Editing a nanobody against the RNA-binding protein KhpA

The target is KhpA from unclassified Candidatus Dependentiae, possibly a single domain of it: MIKDLVEYTIKKIVEEPEKVSVIETQEGKRIVLEVRVASVDVGKVIGKEGRTIKALRNMVSALSEKDSEFLLDVVEAK

The starting nanobody is: QVQLAESGGGLVQAGGSLRLSCAASGRDFIVLAVGWFRQAPGKERDFVAGIRVFSRRTYYADSVKGRFTITRDNYKNTLYLQMDSLKPEDTAVYYCKGSYYDLSDGRLFDVWGQGTLVTVSS

Here is the predicted structure of the unmutated complex.
Amino acid sequence: MIKDLVEYTIKKIVEEPEKVSVIETQEGKRIVLEVRVASVDVGKVIGKEGRTIKALRNMVSALSEKDSEFLLDVVEAK
Amino acid sequence: QVQLAESGGGLVQAGGSLRLSCAASGRDFIVLAVGWFRQAPGKERDFVAGIRVFSRRTYYADSVKGRFTITRDNYKNTLYLQMDSLKPEDTAVYYCKGSYYDLSDGRLFDVWGQGTLVTVSS
């Protein structure tokens, strides 16, 4: 699943992988992947100049069905 | 740096409508979230509505659901709050807030507007 790949990838790049989760929600024709990470790791998921989150979005786009819209957001885990 | 400027406040009769705007200016940032808060006299500042920009998710306080609509114009970098079916209880100073990622130093930061007064008379 794309969700599991995103979760695996995020866990490899963050300081606190135990706090990583990815919540998938269907919202009409779009699928929202909400990446939850520790506060210290939010900036790491975005990356310098936004490069990391752009790369993650490209990976998801390359793996998705052509009629699927995936939106990827990053938030602080509680 | 980011600066936020609200407009569109004023006096309106109960049952009426008003549209607030919040223009963001500045450079070298990514917008993560934007929203509206309000503060009535003697009260704490309360959440009204918000947008997570990446996911396009919208959120509303229970007291405004079905009456208020938050939208954002990506081209103008402007946040709106359409307020319908206004009640005297909606009287407050309305503030816009943004949460940003600074492209120059990689830090997260929040910005508040100066506020715009909405008065709903009965």

The site spans target strands bearing Glu27, Val32, Glu34 and Asp73, and helices bearing Val42, Ile46 and Ile53. The binder's CDR2 meets the strands and reaches the helices, while CDR1 and CDR3 lie along the helical side. Numbering is sequential along each chain and follows no antibody scheme.

All structures and binding effects here are model predictions, and experiments might show otherwise. Each round edits the binder and is compared with the working design, the best so far.

1. With p.Leu108Val, the design ranks lower. Leu108 in CDR3 rests against target Val42, whereas the variant cannot be placed reliably. The shorter valine may not reach that hydrophobic surface in the starting arrangement.

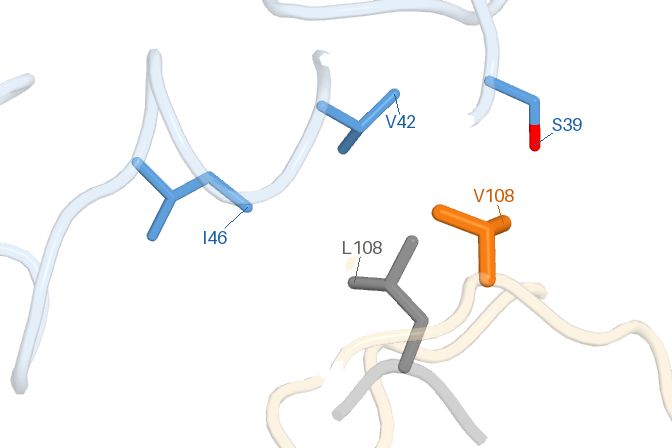
The p.Leu108Val edit near target Ser39, Val42 and Ile46, with the old side chain gray, the new one orange and target residues blue. Dashes in these pictures mark polar contacts in a single prediction; some don't hold up in repeat predictions, and the text doesn't count them.

2. The CDR2 pair p.Phe54Ile/p.Ser55Leu is predicted to bind more weakly. Phe54 lies against target Ile53, Arg57 and Asp73, and Ser55 also touches Asp73. The variant's placement is uncertain, and this round cannot tell the two edits apart.

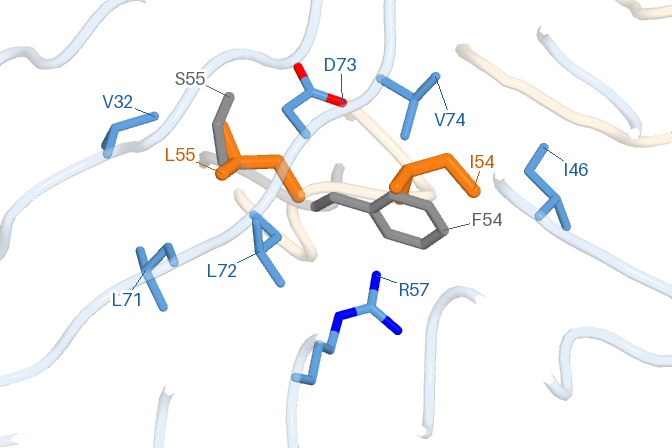
The p.Phe54Ile/p.Ser55Leu edits near target Ile46, Arg57, Leu71 and Asp73.

3. For p.Ser55Leu alone, predicted affinity falls. A bulky hydrocarbon replaces the small polar group beside target Asp73, and no dependable binding geometry emerges. Leucine may fit poorly in the starting arrangement, which could also account for round 2.

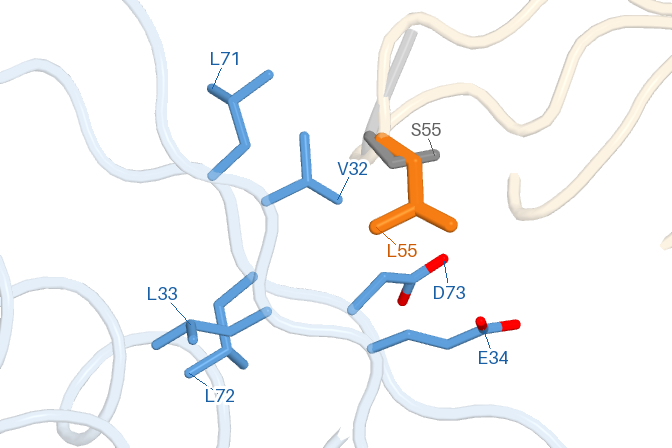
The p.Ser55Leu edit near target Val32, Leu71 and Asp73.

4. Under p.Ser55Asp, the modelled interface deteriorates. The new contacts are unresolved, but a carboxylate in serine's place would sit beside target Asp73, making charge repulsion a plausible cause.

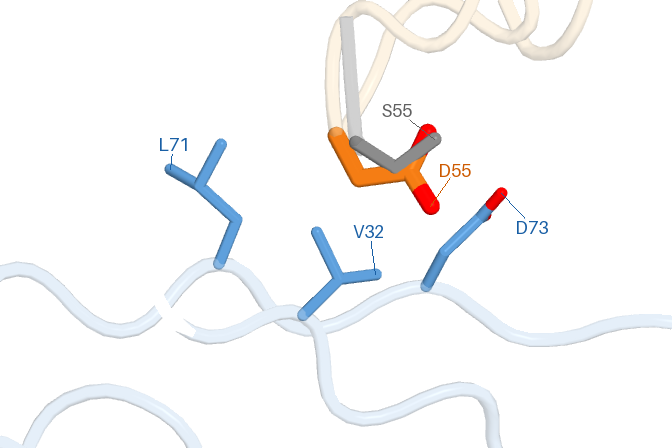
The p.Ser55Asp variant laid onto the earlier pose, near target Val32, Leu71 and Asp73.

5. The combination p.Arg56Gly/p.Arg57Leu/p.Tyr101Asp ranks far lower. Binder Arg56 forms a salt bridge with target Glu69, and binder Arg57 pairs with target Glu27 and Glu34. Tyr101 covers target Ile46 and hydrogen bonds to the Gly47 backbone. The variant has no settled position. Stripping positive charges from an acidic surface while trading a ring for a carboxylate probably costs too much, though no edit is isolated.

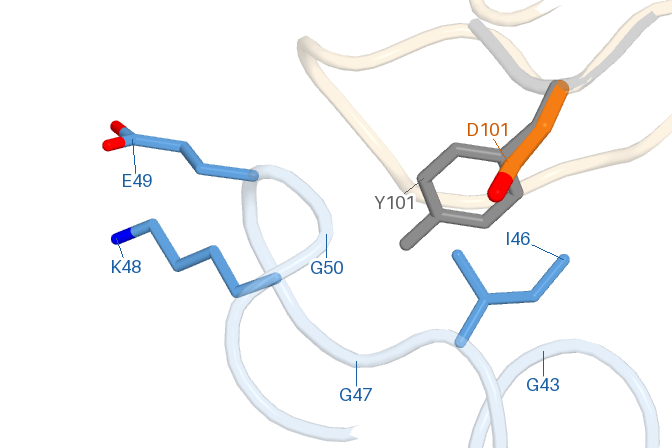
The p.Tyr101Asp edit laid onto the earlier pose, near target Gly43, Ile46, Gly47 and Glu49.

6. With p.Ile30Gln/p.Phe54Glu, predicted affinity falls. Ile30 in CDR1 only grazes target Gly50, while Phe54 is more fully engaged. Glutamate would bring negative charge near target Ile53 and Asp73, a likely mismatch, but the variant's geometry is too uncertain to assign the loss.

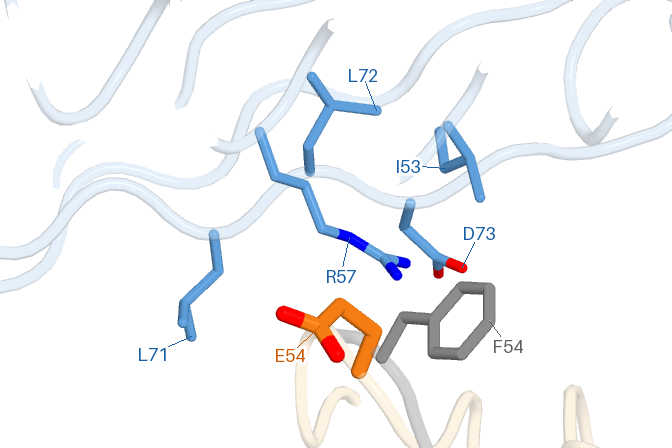
The p.Phe54Glu edit near target Ile53, Arg57 and Asp73.

7. With p.Ser99Lys/p.Gly106Arg, the modelled interface improves, and this becomes the working design. Neither original CDR3 residue holds a lasting contact, nor does Lys99. Arg106, however, forms a salt bridge with target Glu15, lies against Val40 and hydrogen bonds to its backbone, despite the like charge of target Lys44 nearby. This looks like a new anchor, although Lys99 may help indirectly. The pose also shifts: binder Ile30 and Phe54 meet target Ile46 as Leu32 loosens its hold there, and Phe54 leaves target Arg57 and Asp73.

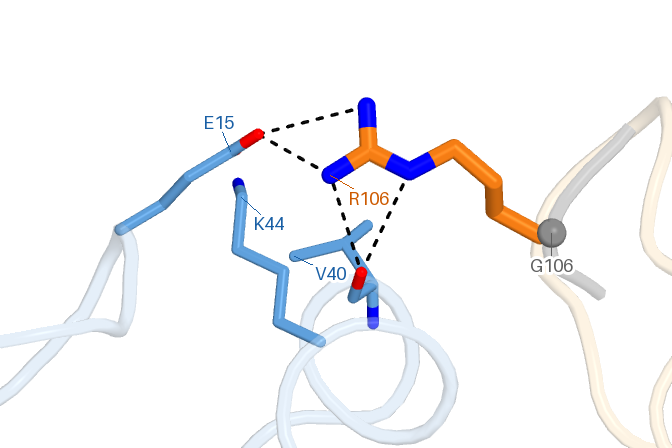
The p.Gly106Arg edit near target Glu15, Val40 and Lys44, with the old binder laid onto the new pose.

8. After p.Phe54Pro/p.Ser55Arg, the design is predicted to bind much more weakly. In the working design, Phe54 touches target Ile46 and Ile53, and Ser55 shares a backbone hydrogen bond with target Leu72. The variant cannot be positioned with confidence. Proline may distort this stretch of CDR2, and arginine may crowd it.

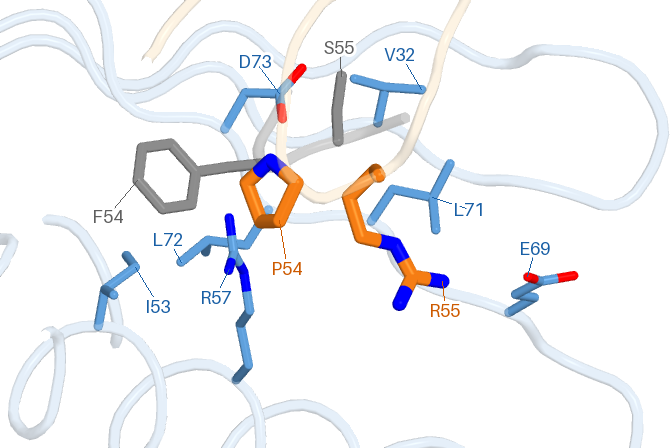
The p.Phe54Pro/p.Ser55Arg edits near target Ile53, Arg57, Leu72 and Asp73.

9. For p.Ser55Asn/p.Tyr101Val/p.Arg106Lys, predicted affinity falls sharply. Tyr101 now hydrogen bonds to the backbone of target Ser39 and Val40 and covers Val42 and Gly43. Valine lacks its reach and hydroxyl, while lysine keeps the charge of Arg106 without the guanidinium's hydrogen-bonding range. Either loss could matter, as could the change beside target Leu72, but no reliable structure distinguishes them.

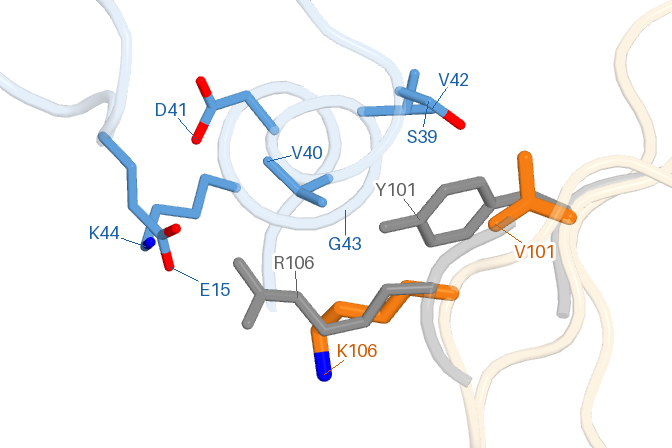
The p.Tyr101Val/p.Arg106Lys edits laid onto the earlier pose, near target Glu15, Ser39, Val40 and Val42.

10. The pair p.Tyr101Phe/p.Arg107Asn ranks lower. Phe101 lies against target Gly43 and Ile46 but loses tyrosine's hydrogen bonds to the target backbone. Binder Arg106 also lets go of target Glu15 and Val40, and a restored salt bridge from binder Arg56 to target Glu69 does not compensate. Position 107 has no lasting contact either way, so the missing hydroxyl is the likelier cause, though unproven.

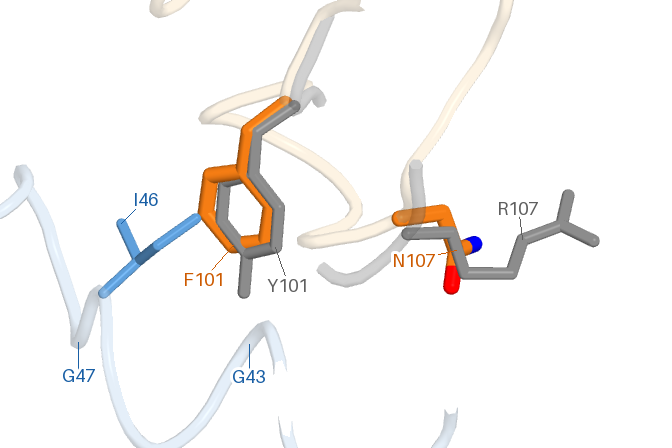
The p.Tyr101Phe/p.Arg107Asn edits near target Gly43, Ile46 and Gly47, with the old binder laid onto the new pose.

11. Under p.Ile30Val/p.Leu32Arg, the modelled interface deteriorates greatly. Ile30 rests on target Ile46, and Leu32 brushes target Val42 and Ile46. The variant finds no convincing placement. Shortening one side chain and charging the other probably suits this hydrophobic patch poorly.

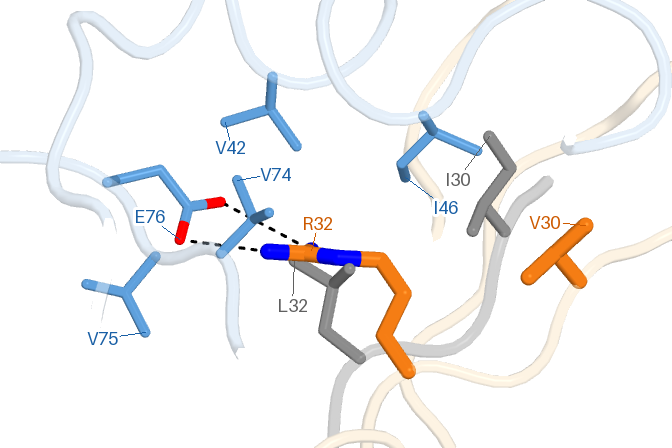
The p.Ile30Val/p.Leu32Arg edits near target Val42, Ile46 and Val74.

12. With p.Phe54Ile, predicted affinity rises, and the edit is carried forward. Phenylalanine touches target Ile46 and Ile53. Isoleucine keeps Ile46, exchanges Ile53 for Val74, and hydrogen bonds through its backbone to target Arg57. A compact, branched hydrophobe seems to fit better between helix and strand. Round 2 included this edit, but alongside Leu55 and before the pose shifted.

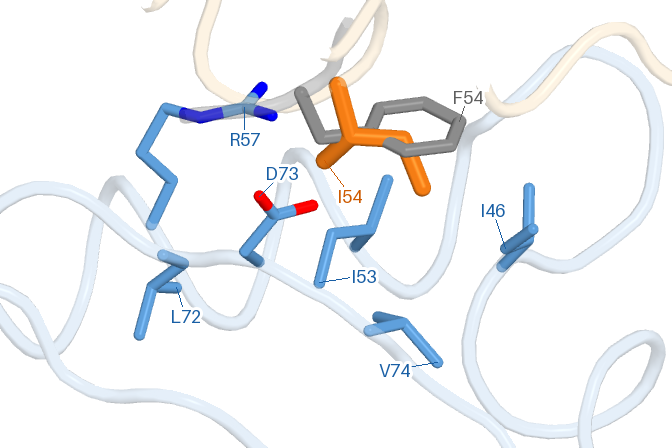
The p.Phe54Ile edit near target Ile46, Ile53, Arg57 and Val74.

13. The design carrying p.Leu32Glu/p.Ser55Gly ranks far lower. Ser55 now hydrogen bonds to target Asp73, and glycine has no side chain to offer there. Glu32 would put a charge beside target Val42 and Ile46. The new contacts are uncertain, but as in round 11, a large loss accompanies a charged residue at binder position 32.

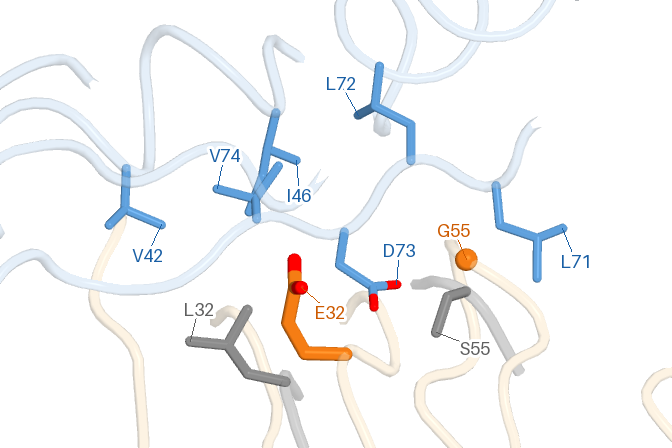
The p.Leu32Glu/p.Ser55Gly edits near target Val42, Ile46 and Asp73.

14. With p.Ser55Leu/p.Arg56Gly/p.Ser104Asn, predicted affinity is about unchanged, and the working design stays. Leu55 gives up serine's hydrogen bond to target Asp73 but lies against that residue and target Leu71. Binder positions 56 and 104 have no lasting contacts before or after, which may explain why they tolerate change.

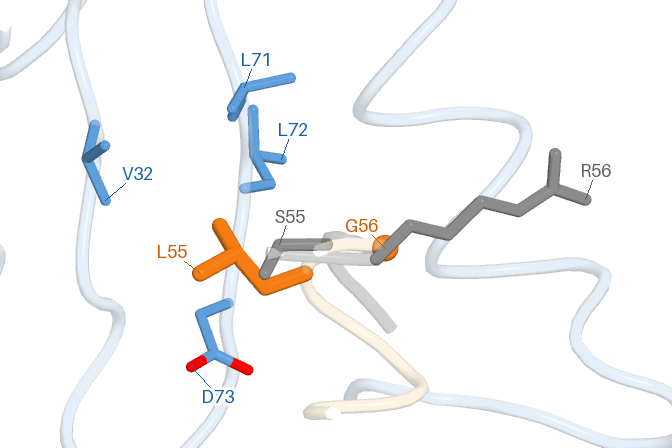
The p.Ser55Leu/p.Arg56Gly edits near target Val32, Leu71 and Asp73.

15. On its own, p.Ser55Leu ranks about level and is not retained. Leucine again trades the hydrogen bond for contact with target Leu71 and Asp73. Binder Ile54 gains target Ile53 and Asp73 but loses Val74, and binder Arg57 leaves target Val32. Gains and losses appear to cancel. The same edit ranked lower in round 3, so its effect depends on the surrounding design.

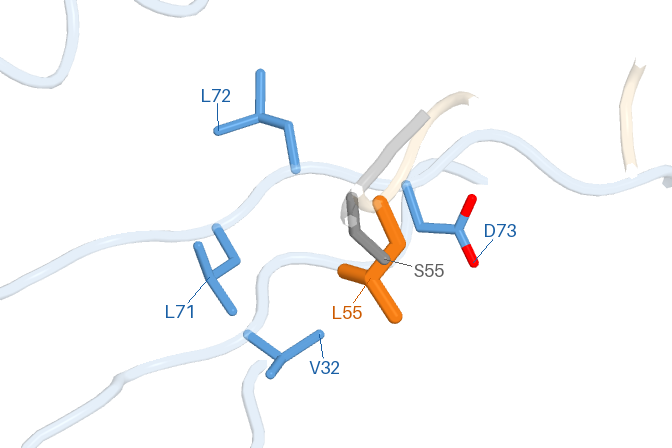
The p.Ser55Leu edit beside target Val32, Leu71, Leu72 and Asp73.

16. The combination p.Ser55Leu/p.Leu103Thr/p.Leu108Val is predicted to bind more tightly and becomes the working design. Leu55 now reaches target Val32 as well as Leu71 and Asp73. Where Leu108 touches target Ser39 and Glu76, Val108 touches Val42 and Glu76 and hydrogen bonds through its backbone to Ser39. Position 103 stays out of steady contact. Binder Arg52 gains a salt bridge with target Glu34, while Tyr101 loses its bond to target Ser39. Since Leu55 alone is neutral, the CDR3 edits probably contribute, separately or in concert with it. Valine, unfavorable in round 1, may suit the shifted pose better.

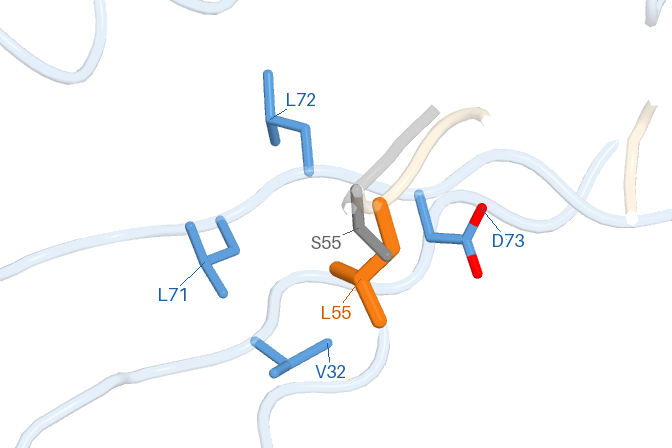
The p.Ser55Leu edit with target Val32, Leu71, Leu72 and Asp73 drawn around it.

17. With p.Arg52Ser/p.Tyr59Phe/p.Val108Leu, predicted affinity falls steeply. Serine cannot keep the salt bridges from Arg52 to target Glu34 and Asp73, and phenylalanine lacks the hydroxyl through which Tyr59 presumably bonds to target Glu27. Leu108 restores bulk near target Val42. The variant has no trustworthy placement, but because earlier working designs accommodate Leu108, the polar losses are the stronger suspects.

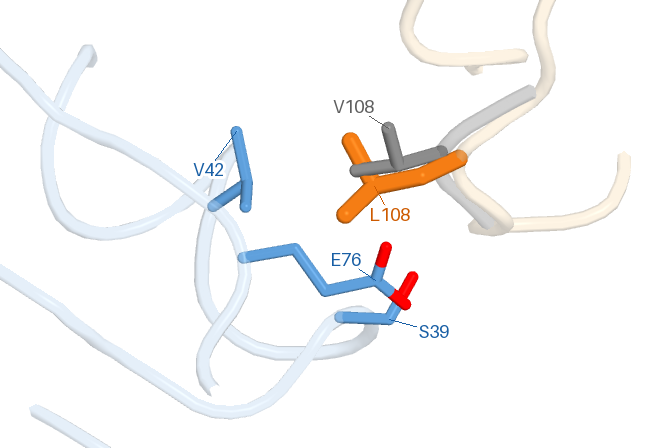
The p.Val108Leu edit laid onto the earlier pose, near target Ser39, Val42 and Glu76.

The best design overall comes from round 16 and carries p.Phe54Ile/p.Ser55Leu/p.Ser99Lys/p.Leu103Thr/p.Gly106Arg/p.Leu108Val. It ranks far higher than the start, and its interface is predicted with confidence.

Its sequence is: QVQLAESGGGLVQAGGSLRLSCAASGRDFIVLAVGWFRQAPGKERDFVAGIRVILRRTYYADSVKGRFTITRDNYKNTLYLQMDSLKPEDTAVYYCKGKYYDTSDRRVFDVWGQGTLVTVSS

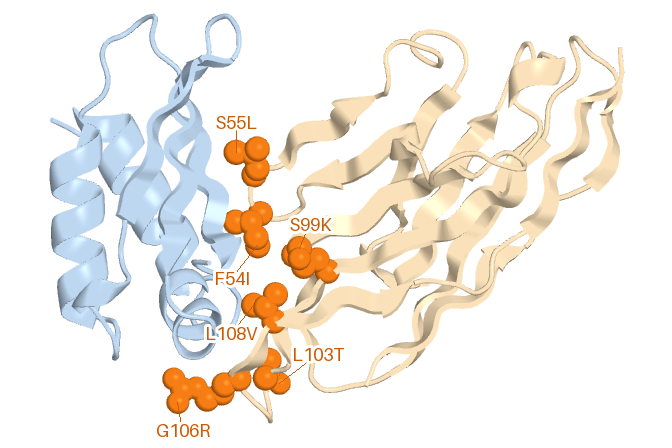
The whole final complex, with the target pale blue, the binder pale orange and side chains that differ from the start as orange spheres.

The predictions favor a binder with charged and polar anchors on both sides of a hydrophobic center. On the strands, binder Arg52 pairs with target Glu34 and Asp73, while binder Arg57 and Tyr59 engage target Glu27. On the other side, Arg106 reaches target Glu15, and both it and Tyr101 hydrogen bond to the target's Val40 backbone.

Between these anchors, the predictions favor aliphatic side chains: binder Ile30 and Ile54 against target Ile46, and binder Leu32 and Val108 against target Val42, with Leu55 over target Val32 and Leu71. Leu55 and Val108 are favored only in combination, in the shifted pose.

The models argue against an acidic residue beside target Asp73, a charge at binder position 32, proline at 54, and removal of the anchoring arginines or tyrosine hydroxyls. Most of these cautions rest on combined edits, so they apply less firmly to any single residue.